# Minibinder interface on restriction endonuclease subunit R (Bacteroidota)

Target, restriction endonuclease subunit R (possibly one domain of it): MAWPEFSDLTVNNSLWYRSIWPWICIFTAVQELNFPPYVFTVEKQEQKKVIFDPVRKKFIPLTPEEWVRQHCIAHLFHQYRWPLGRIAVERAIWPYGLHKRFDIVAFGADSKPKILIECKAPEQKITQNVLLQAATYNSKLDSEWMWITNGMQHAWFQRIDGKNVIQGPPSHIE

Starting binder, a 63-residue minibinder: MAKKKDKKIRVTVTYKGKTQVADNVEIIPKADGGYKLLFTEDDGTLVQLSRSEIEYAEMEAVD

A model of the two together, with the target as the first chain:
Amino acid sequence: MAWPEFSDLTVNNSLWYRSIWPWICIFTAVQELNFPPYVFTVEKQEQKKVIFDPVRKKFIPLTPEEWVRQHCIAHLFHQYRWPLGRIAVERAIWPYGLHKRFDIVAFGADSKPKILIECKAPEQKITQNVLLQAATYNSKLDSEWMWITNGMQHAWFQRIDGKNVIQGPPSHIE
Amino acid sequence: MAKKKDKKIRVTVTYKGKTQVADNVEIIPKADGGYKLLFTEDDGTLVQLSRSEIEYAEMEAVD
Repeated sequence: MAWPEFSDLTVNNSLWYRSIWPWICIFTAVQELNFPPYVFTVEKQEQKKVIFDPVRKKFIPLTPEEWVRQHCIAHLFHQYRWPLGRIAVERAIWPYGLHKRFDIVAFGADSKPKILIECKAPEQKITQNVLLQAATYNSKLDSEWMWITNGMQHAWFQRIDGKNVIQGPPSHIE
Repeated sequence: MAKKKDKKIRVTVTYKGKTQVADNVEIIPKADGGYKLLFTEDDGTLVQLSRSEIEYAEMEAVD
């Protein structure tokens, strides 16, 4: 007998969606992203969806871009084993007076930027101008990795010898 | 229009043992973390390369 493990058994939320359908209907109004099936804490507060941010330790309004941002945080934590204490989100982590804020910065053990992440809502295209702008900002921060994503498509770059090498997603980042 | 904001993406790509430099390249990210490069060569030839066809690629901002 074929088991139903093929489709969404690897998607943690999909199995629970089917077993608790009324709550899943509300939850599935959020677009499924191209990430491993991470688990999130989502609530409805005063007719608004909110999502728990484990970095900022509070509930944040759940917008399409926030959904992508939270998936990136989950990916840093689960895939790359990055401690939450070395992740900064939309905060005063602009040590060089930049006008634009990165959505997420993951810091190495030396307290220097290691991964810069720019998040877009899923329906927004990752334009060449977005890539150019990220590369320009990273020339000042010198982070080893740049990750630009709308949750459906992911662009990775690794800075090697001052050049932005186009990469696929790394398996490990130290 | 003024060129003061006219930075563009230049990609240096190596495929099939040959290295080319292309301007105005589209870097198209894919769902699986791969990418495609789409550009037009100087002779007007449209080139589309998938990640599996690319040995090395780098991008830079140029004036």

Everything said here about structure and binding comes from computer prediction, and nothing was measured.

## The site

The target offered a helix and a neighboring set of strands. From the helix came Gln128, Leu131, Leu132, Ala135 and Thr136. The strands supplied Met146, His154, Ala155, Phe157 and the run from Lys163 to Ile166, while Asn34, Ile126, Met152 and Gln153 sat in loops. The surface was therefore mostly greasy, with a polar glutamine on the helix and a positive charge at Lys163.

The starting binder met it mainly with strands. Its Ile9 lay on target Gln128 and Leu132, and its Ile27 on Leu131 and Ile166. Met59 covered Leu131 and Phe157, Ala61 touched Leu132, and Glu58 formed a salt bridge with Lys163. Backbone hydrogen bonds from binder Ala57 and Met59 to target Ile166 and Asn164 joined the two chains edge to edge.

Each candidate below carried its replacements on the template, meaning the best design up to that point, and was compared with it.

## Arginine in place of Lys7, valine in place of Ile27

Binder Lys7, in a loop, only grazed target Leu132. Ile27, on the third strand, packed against Leu131 and Ile166, and its backbone hydrogen-bonded to Gln128.

The candidate was far less likely to bind, by the model, and the template stayed as it was. No reliable placement on the target emerged, so there were no new contacts to read. Valine is smaller than isoleucine and may have filled the greasy site less well, but that alone seems a thin explanation for so large a drop.

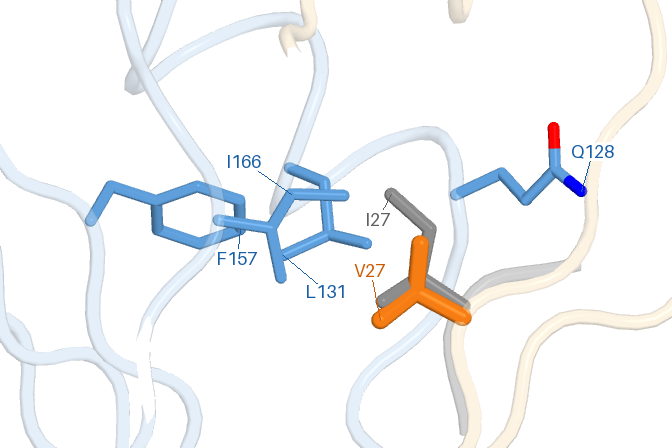
Binder residue 27 with isoleucine in gray and its valine replacement in orange, beside target residues Gln128, Leu131, Phe157 and Ile166 in blue. These views use one predicted model apiece and draw its polar contacts as dashes; the description keeps to bonds found in a majority of the models.

## Valine in place of Lys7, leucine in place of Glu58

Lys7 was again the loop residue near target Leu132. Glu58, on the last strand, packed on Lys163 and formed a salt bridge with it.

This candidate was predicted to bind much more weakly, and the template was kept. The model again found no dependable pose. Leucine put a greasy side chain where a charged one had faced a lysine, which may have been a poor match, though the Lys7 replacement could equally have been responsible.

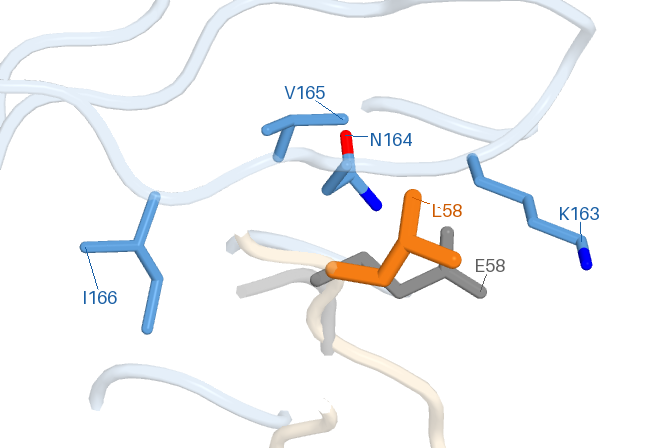
Leucine in place of binder Glu58, near target residues Lys163, Asn164, Val165 and Ile166.

## Arginine in place of Lys30, histidine in place of Tyr35

Lys30 lightly touched target Gln153 and His154. Tyr35, on the fourth strand, lay against Ile166.

The pair was expected to make a weaker binder, so neither replacement was carried forward. Yet the contacts looked richer: Arg30 gained backbone pairing with His154, while His35 packed on Ala155 and Ile166 and its side chain hydrogen-bonded to the backbone of Gln167. The contact list doesn't explain the decline. One possibility is that histidine, more polar than tyrosine, suited the greasy Ile166 less well.

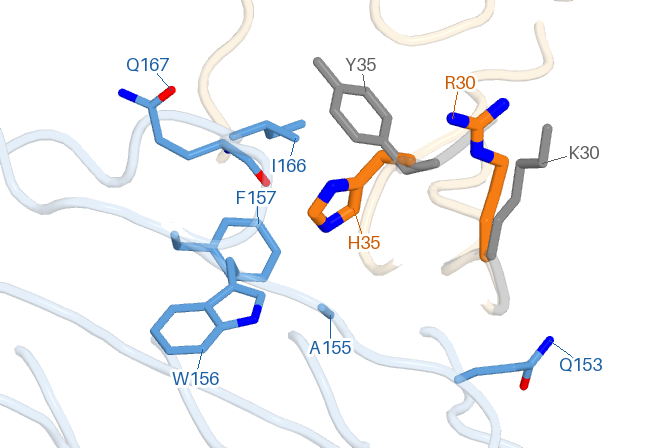
Histidine in place of binder Tyr35 and arginine in place of Lys30, with target residues Gln153, Ala155, Trp156, Phe157, Ile166 and Gln167.

## Serine in place of Arg51, valine in place of Ala61

Arg51, in a loop, brushed target Gly168 and Pro169. Ala61, near the end of the last strand, packed on Leu132.

By the model, this candidate was far more likely to bind. It became the template, carrying Ser51 and Val61 forward. Ser51 had no steady contact, whereas Val61 reached Ala135 as well as Leu132. Met59 also gained contact with Asn164, while Ile9 no longer packed on Gln128. The larger greasy side chain at 61 probably covered more of the helix, but the serine's share is unknown.

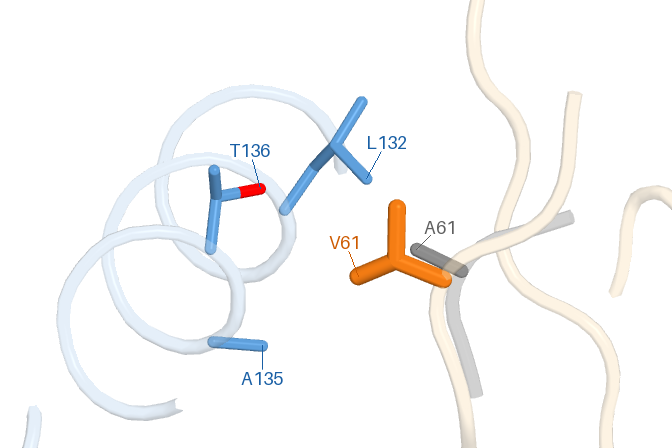
Valine in place of binder Ala61, facing target residues Leu132, Ala135 and Thr136.

## Proline in place of Lys7, leucine in place of Ile9

In the new template, Lys7 packed on target Leu132, and Ile9, on the first strand, packed on Leu131 and Leu132.

The candidate was predicted to bind more weakly, and the template did not change. Pro7 still packed on Leu132, and Leu9 still covered both leucines. With the same contacts before and after, the interface gives no reason for the result.

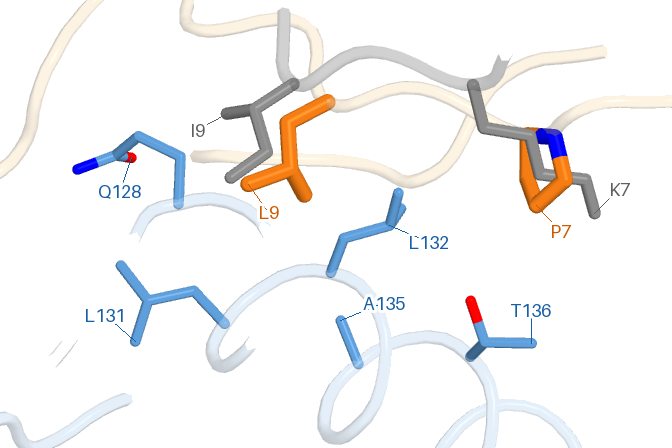
Leucine in place of binder Ile9 and proline in place of Lys7, with target residues Gln128, Leu131, Leu132, Ala135 and Thr136.

## Valine in place of both Ile9 and Met59

Ile9 covered target Leu131 and Leu132. Met59 packed on Ala135, Phe157 and Asn164, and its backbone hydrogen-bonded to Asn164.

This was expected to be a weaker binder, and the template was retained. The whole pose shifted. Val9 packed on Gln128 and Leu132; Val59 kept its backbone bonds and touched Leu131 and Phe157, but not Ala135 or Asn164. New backbone bonds joined binder Asn24 and Val25 to Gln128, while Ile27 lost its own. Two smaller side chains probably filled the greasy surface less completely.

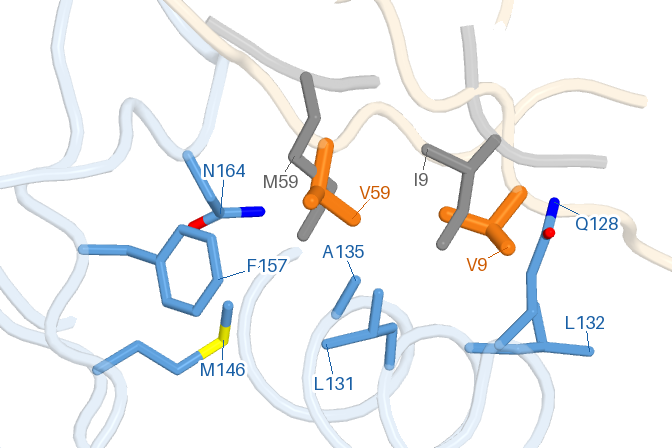
Valine in place of binder Met59 and Ile9, around target residues Gln128, Leu131, Leu132, Ala135, Met146, Phe157 and Asn164.

## Alanine in place of Val25, serine in place of Glu58

Val25, in a loop, only grazed target Gln128. Glu58 held its salt bridge with Lys163.

The model rated this candidate more likely to bind, so Ala25 and Ser58 joined the template. Ala25 still just skimmed Gln128. Ser58 packed on Val165, without the salt bridge. Met59 gained Leu131, and Pro29 lost its contacts with Gln153. A surface salt bridge can repay little, because both charges must shed water to form it; that may have applied here, though the two replacements were not separated.

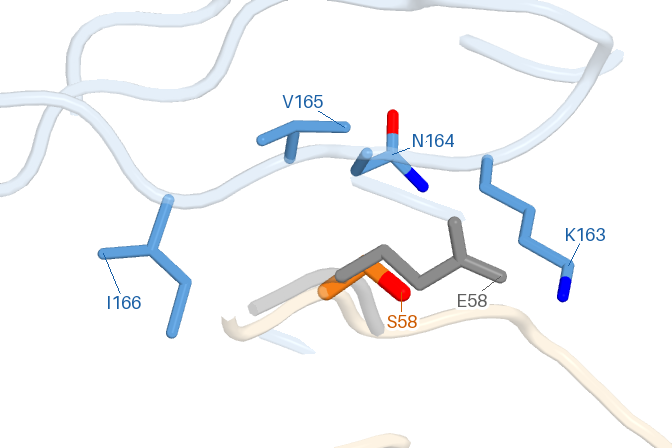
Serine in place of binder Glu58, near target residues Lys163, Asn164, Val165 and Ile166.

## Arginine in place of Ile27, isoleucine in place of Val61

Ile27 packed between target Leu131 and Ile166. Val61 rested on Leu132 and Ala135.

The candidate was predicted to bind far more weakly, leaving the template untouched, and no trustworthy pose was found. A charged arginine probably sat badly among greasy residues. Because the two changes came together, the result says little about isoleucine at 61.

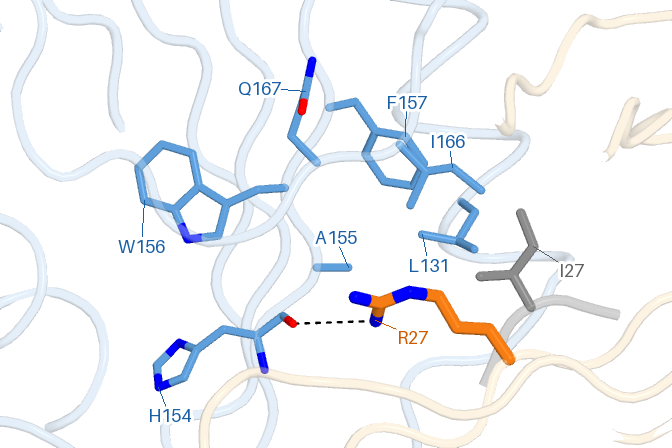
Arginine in place of binder Ile27, with target residues Leu131, His154, Ala155, Trp156, Phe157, Ile166 and Gln167.

## Valine in place of Ile27, serine in place of Ala31

Ile27 was as before. Ala31, in a loop, met the target through a backbone hydrogen bond to Asn34.

The pair was expected to be a weaker binder and was not adopted. Val27 touched the same residues as isoleucine had, Ser31 kept the bond to Asn34, and Pro29 even gained a backbone bond to Gln153. The contacts themselves don't account for the loss; valine's smaller bulk is a possible cause.

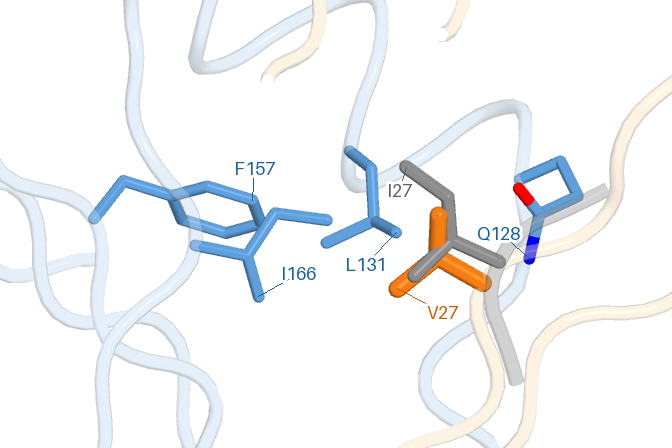
Valine in place of binder Ile27, beside target residues Gln128, Leu131, Phe157 and Ile166.

## Proline in place of Ala31, glutamate in place of Ser58

Ala31 offered its backbone bond to target Asn34, and Ser58 packed on Val165.

By the model, the candidate was less likely to bind, and the template stood. Pro31 preserved the bond to Asn34. Glu58 restored the salt bridge with Lys163 and still touched Val165, but Met59 no longer packed on Leu131. The restored charge pair evidently did not make up for whatever was lost; which replacement did the harm is unclear.

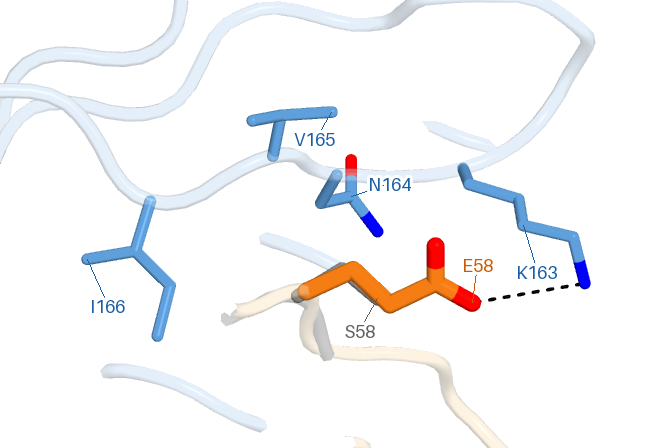
Glutamate in place of binder Ser58, near target residues Lys163, Asn164, Val165 and Ile166.

## Proline in place of Lys7, leucine in place of Ile9, on the later template

This pair had been tried before Ala25 and Ser58 were present. Lys7 packed on target Leu132, and Ile9 on Leu131 and Leu132.

This time predicted binding was essentially unchanged, and the template was kept. Pro7 made only light contact with Leu132, while Leu9 covered both leucines. Leucine and isoleucine are similar in size and greasiness, which may be why the exchange cost nothing here.

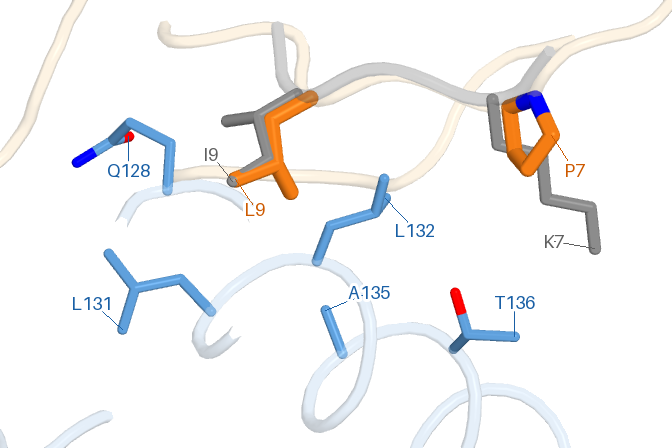
Leucine in place of binder Ile9 and proline in place of Lys7 on the later template, with target residues Gln128, Leu131, Leu132, Ala135 and Thr136.

## Tyrosine in place of Thr12, aspartate in place of Glu26

Thr12, on the first strand, had no steady contact with the target. Glu26, on the third, packed on Gln128.

The candidate was expected to be a far weaker binder, and the template remained. Tyr12 packed on Lys163, Asp26 still lay on Gln128, and Pro29 gained a backbone bond to Gln153. Nothing in these contacts explains so large a fall.

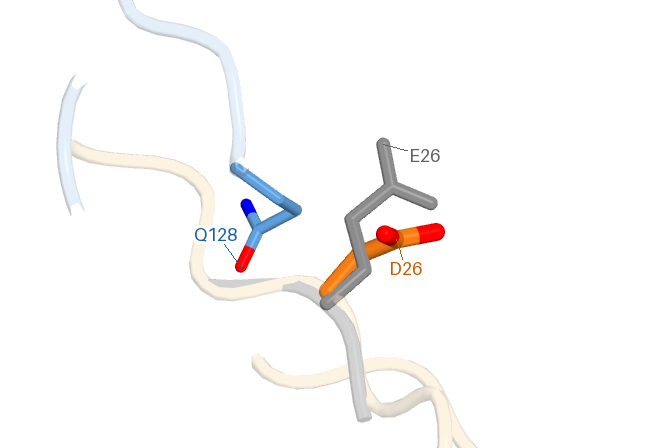
Aspartate in place of binder Glu26, beside target residue Gln128.

## Tyrosine in place of Thr12, aspartate in place of Glu60

Thr12 was still clear of the target. Glu60, on the last strand, lightly touched Lys163 and Asn164.

Predicted binding was weaker, so the template carried on unchanged. Tyr12 found no steady contact, and Asp60 made only light ones, with Gly162, Lys163 and Asn164. Neighboring Met59 lost its packing on Leu131, a loss of greasy contact that may have contributed.

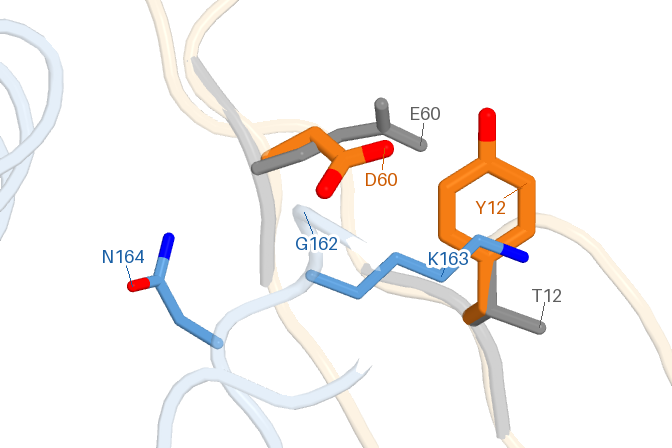
Aspartate in place of binder Glu60 and tyrosine in place of Thr12, with target residues Gly162, Lys163 and Asn164.

## Serine in place of Ala31, isoleucine in place of Tyr35

Ala31 used its backbone to bond with target Asn34, and Tyr35 packed on Ile166.

The model saw no real difference in binding, and the template was kept. Ser31 retained the backbone bond, Ile35 packed on Ile166, and Lys30 gained backbone pairing with His154. Tyrosine and isoleucine can both lay a greasy surface against Ile166, which probably made them interchangeable.

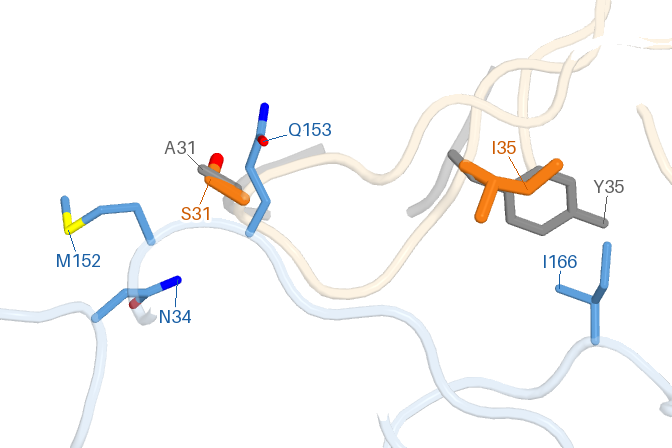
Serine in place of binder Ala31 and isoleucine in place of Tyr35, with target residues Asn34, Met152, Gln153 and Ile166.

## Tyrosine in place of Ile9, aspartate in place of Glu26

Ile9 packed on target Leu131 and Leu132, and Glu26 on Gln128.

The candidate was less likely to bind, by the model, and was set aside. Tyr9 formed a hydrogen bond to Gln128 and packed on Leu132, but no longer on Leu131. Asp26 stayed on Gln128. The new polar contact may not have repaid the lost greasy one, although aspartate could have contributed.

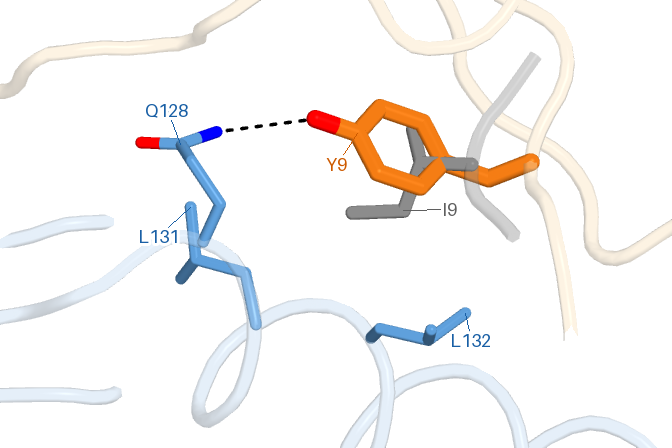
Tyrosine in place of binder Ile9, facing target residues Gln128, Leu131 and Leu132.

## Leucine in place of Ala25, isoleucine in place of Ala31

Ala25 skimmed target Gln128, and Ala31 kept its backbone bond to Asn34.

This pair was predicted to bind far more weakly, and the template was unaffected. Leu25 still only skimmed Gln128, and Ile31 added nothing beyond the existing backbone bond. Two larger greasy side chains without new partners were probably left partly exposed to water, which is unfavorable.

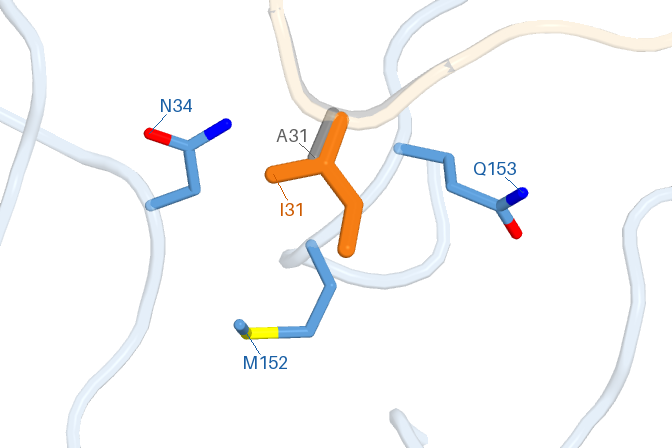
Isoleucine in place of binder Ala31, near target residues Asn34, Met152 and Gln153.

## Arginine in place of both Lys8 and Lys30

Lys8, on the first strand, grazed target Leu132, and Lys30 grazed Gln153.

Expected binding strength was about the same, and the template did not change. Both arginines made the same light contacts as the lysines. Elsewhere, Ile27 gained Phe157 and Glu60 formed a salt bridge with Lys163. Keeping the positive charge at two lightly engaged positions plausibly explains the small effect.

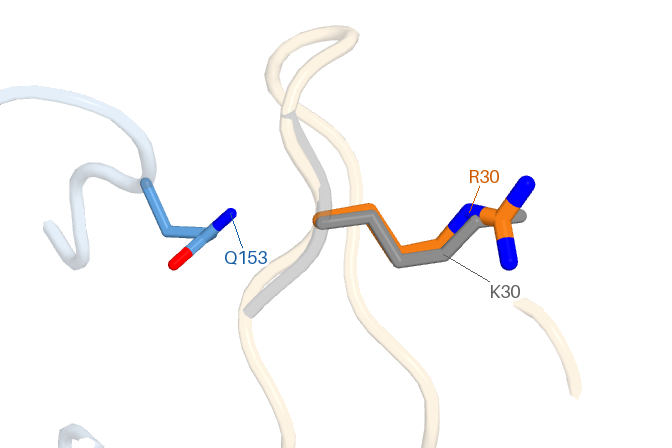
Arginine in place of binder Lys30, beside target residue Gln153.

## Tyrosine in place of Lys8, leucine in place of Ile9

Lys8 made its light contact with target Leu132, next to Ile9 on Leu131 and Leu132.

The candidate was expected to be a stronger binder, and Tyr8 and Leu9 entered the template. Tyr8 touched Leu132 no more than lysine had, and Leu9 kept both leucines. Ala25 gained a backbone bond to Gln128, and Glu60 packed on Lys163. An aromatic side chain may suit the greasy helix better than a charged one, but the contacts at position 8 show no clear gain.

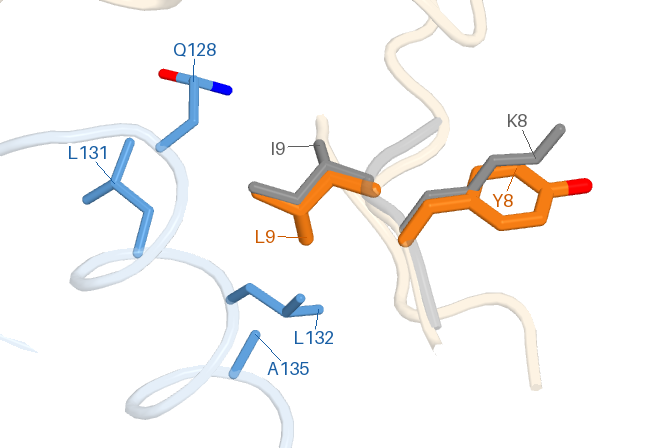
Leucine in place of binder Ile9 and tyrosine in place of Lys8, with target residues Gln128, Leu131, Leu132 and Ala135.

## Aspartate in place of Asn24, alanine in place of Met59

Asn24, in a loop, had no steady contact. Met59 packed on target Leu131, Phe157 and Asn164, with backbone bonds to Asn164.

Predicted binding was weaker, and the template was retained. Ala59 kept the backbone bonds but none of the side-chain packing. Asp24 remained free of the target, and Ala25 lost its bond to Gln128. Alanine was probably too small to cover the greasy surface methionine had filled.

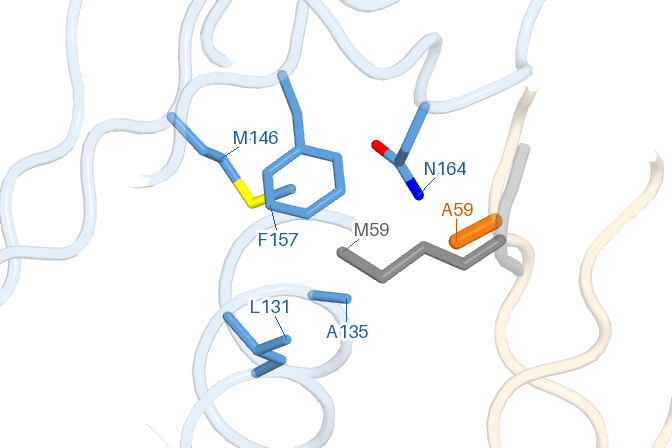
Alanine in place of binder Met59, around target residues Leu131, Ala135, Met146, Phe157 and Asn164.

## The best design

The best design overall was the template that gained Tyr8 and Leu9, which also carried Ala25, Ser51, Ser58 and Val61. By the model, it was far more likely to bind than the starting binder.

Best binder: MAKKKDKYLRVTVTYKGKTQVADNAEIIPKADGGYKLLFTEDDGTLVQLSSSEIEYASMEVVD

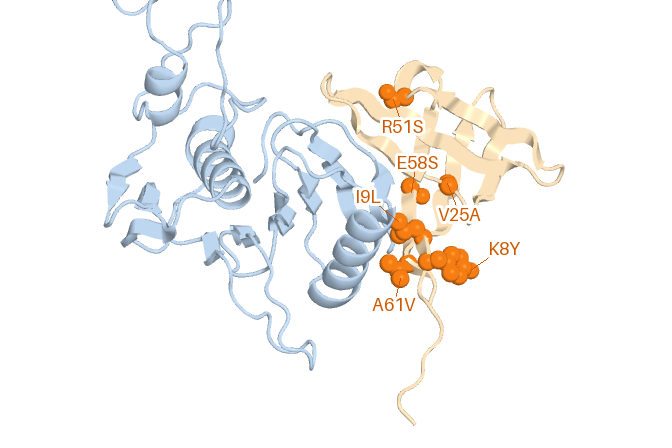
The whole complex, with the target in pale blue, the binder in pale orange and the side chains that differ from the start as orange spheres.

## What this target wants from a binder

The predictions favor a greasy core laid across the target's helix and strands. Binder position 59 wants a long, greasy side chain: methionine outdid valine and alanine, each tested alongside another change. Position 27 favors isoleucine over valine or arginine, with the same caveat. At 9, leucine or isoleucine fits target Leu131 and Leu132, while valine and tyrosine appeared only in weaker candidates. At 61, valine looks better than alanine; isoleucine remains an open question.

Around that core, a salt bridge is not automatically a gain. Serine at 58, on target Val165, appeared in the better designs, and both glutamate and leucine there fared worse in company. Position 35 accepts tyrosine or isoleucine against Ile166, with histidine doubtful. Tyrosine at 8 is promising but never stood apart from Leu9.

Position 31 works through its backbone bond to Asn34, so alanine or serine suffices. Larger greasy residues at 25 and 31 are best avoided, as are tyrosine at 12 and aspartate at 26, which appeared only in weaker candidates, though none was tested alone. The backbone pairing of 57 and 59 with target Ile166 and Asn164 persisted in the best design and is worth preserving.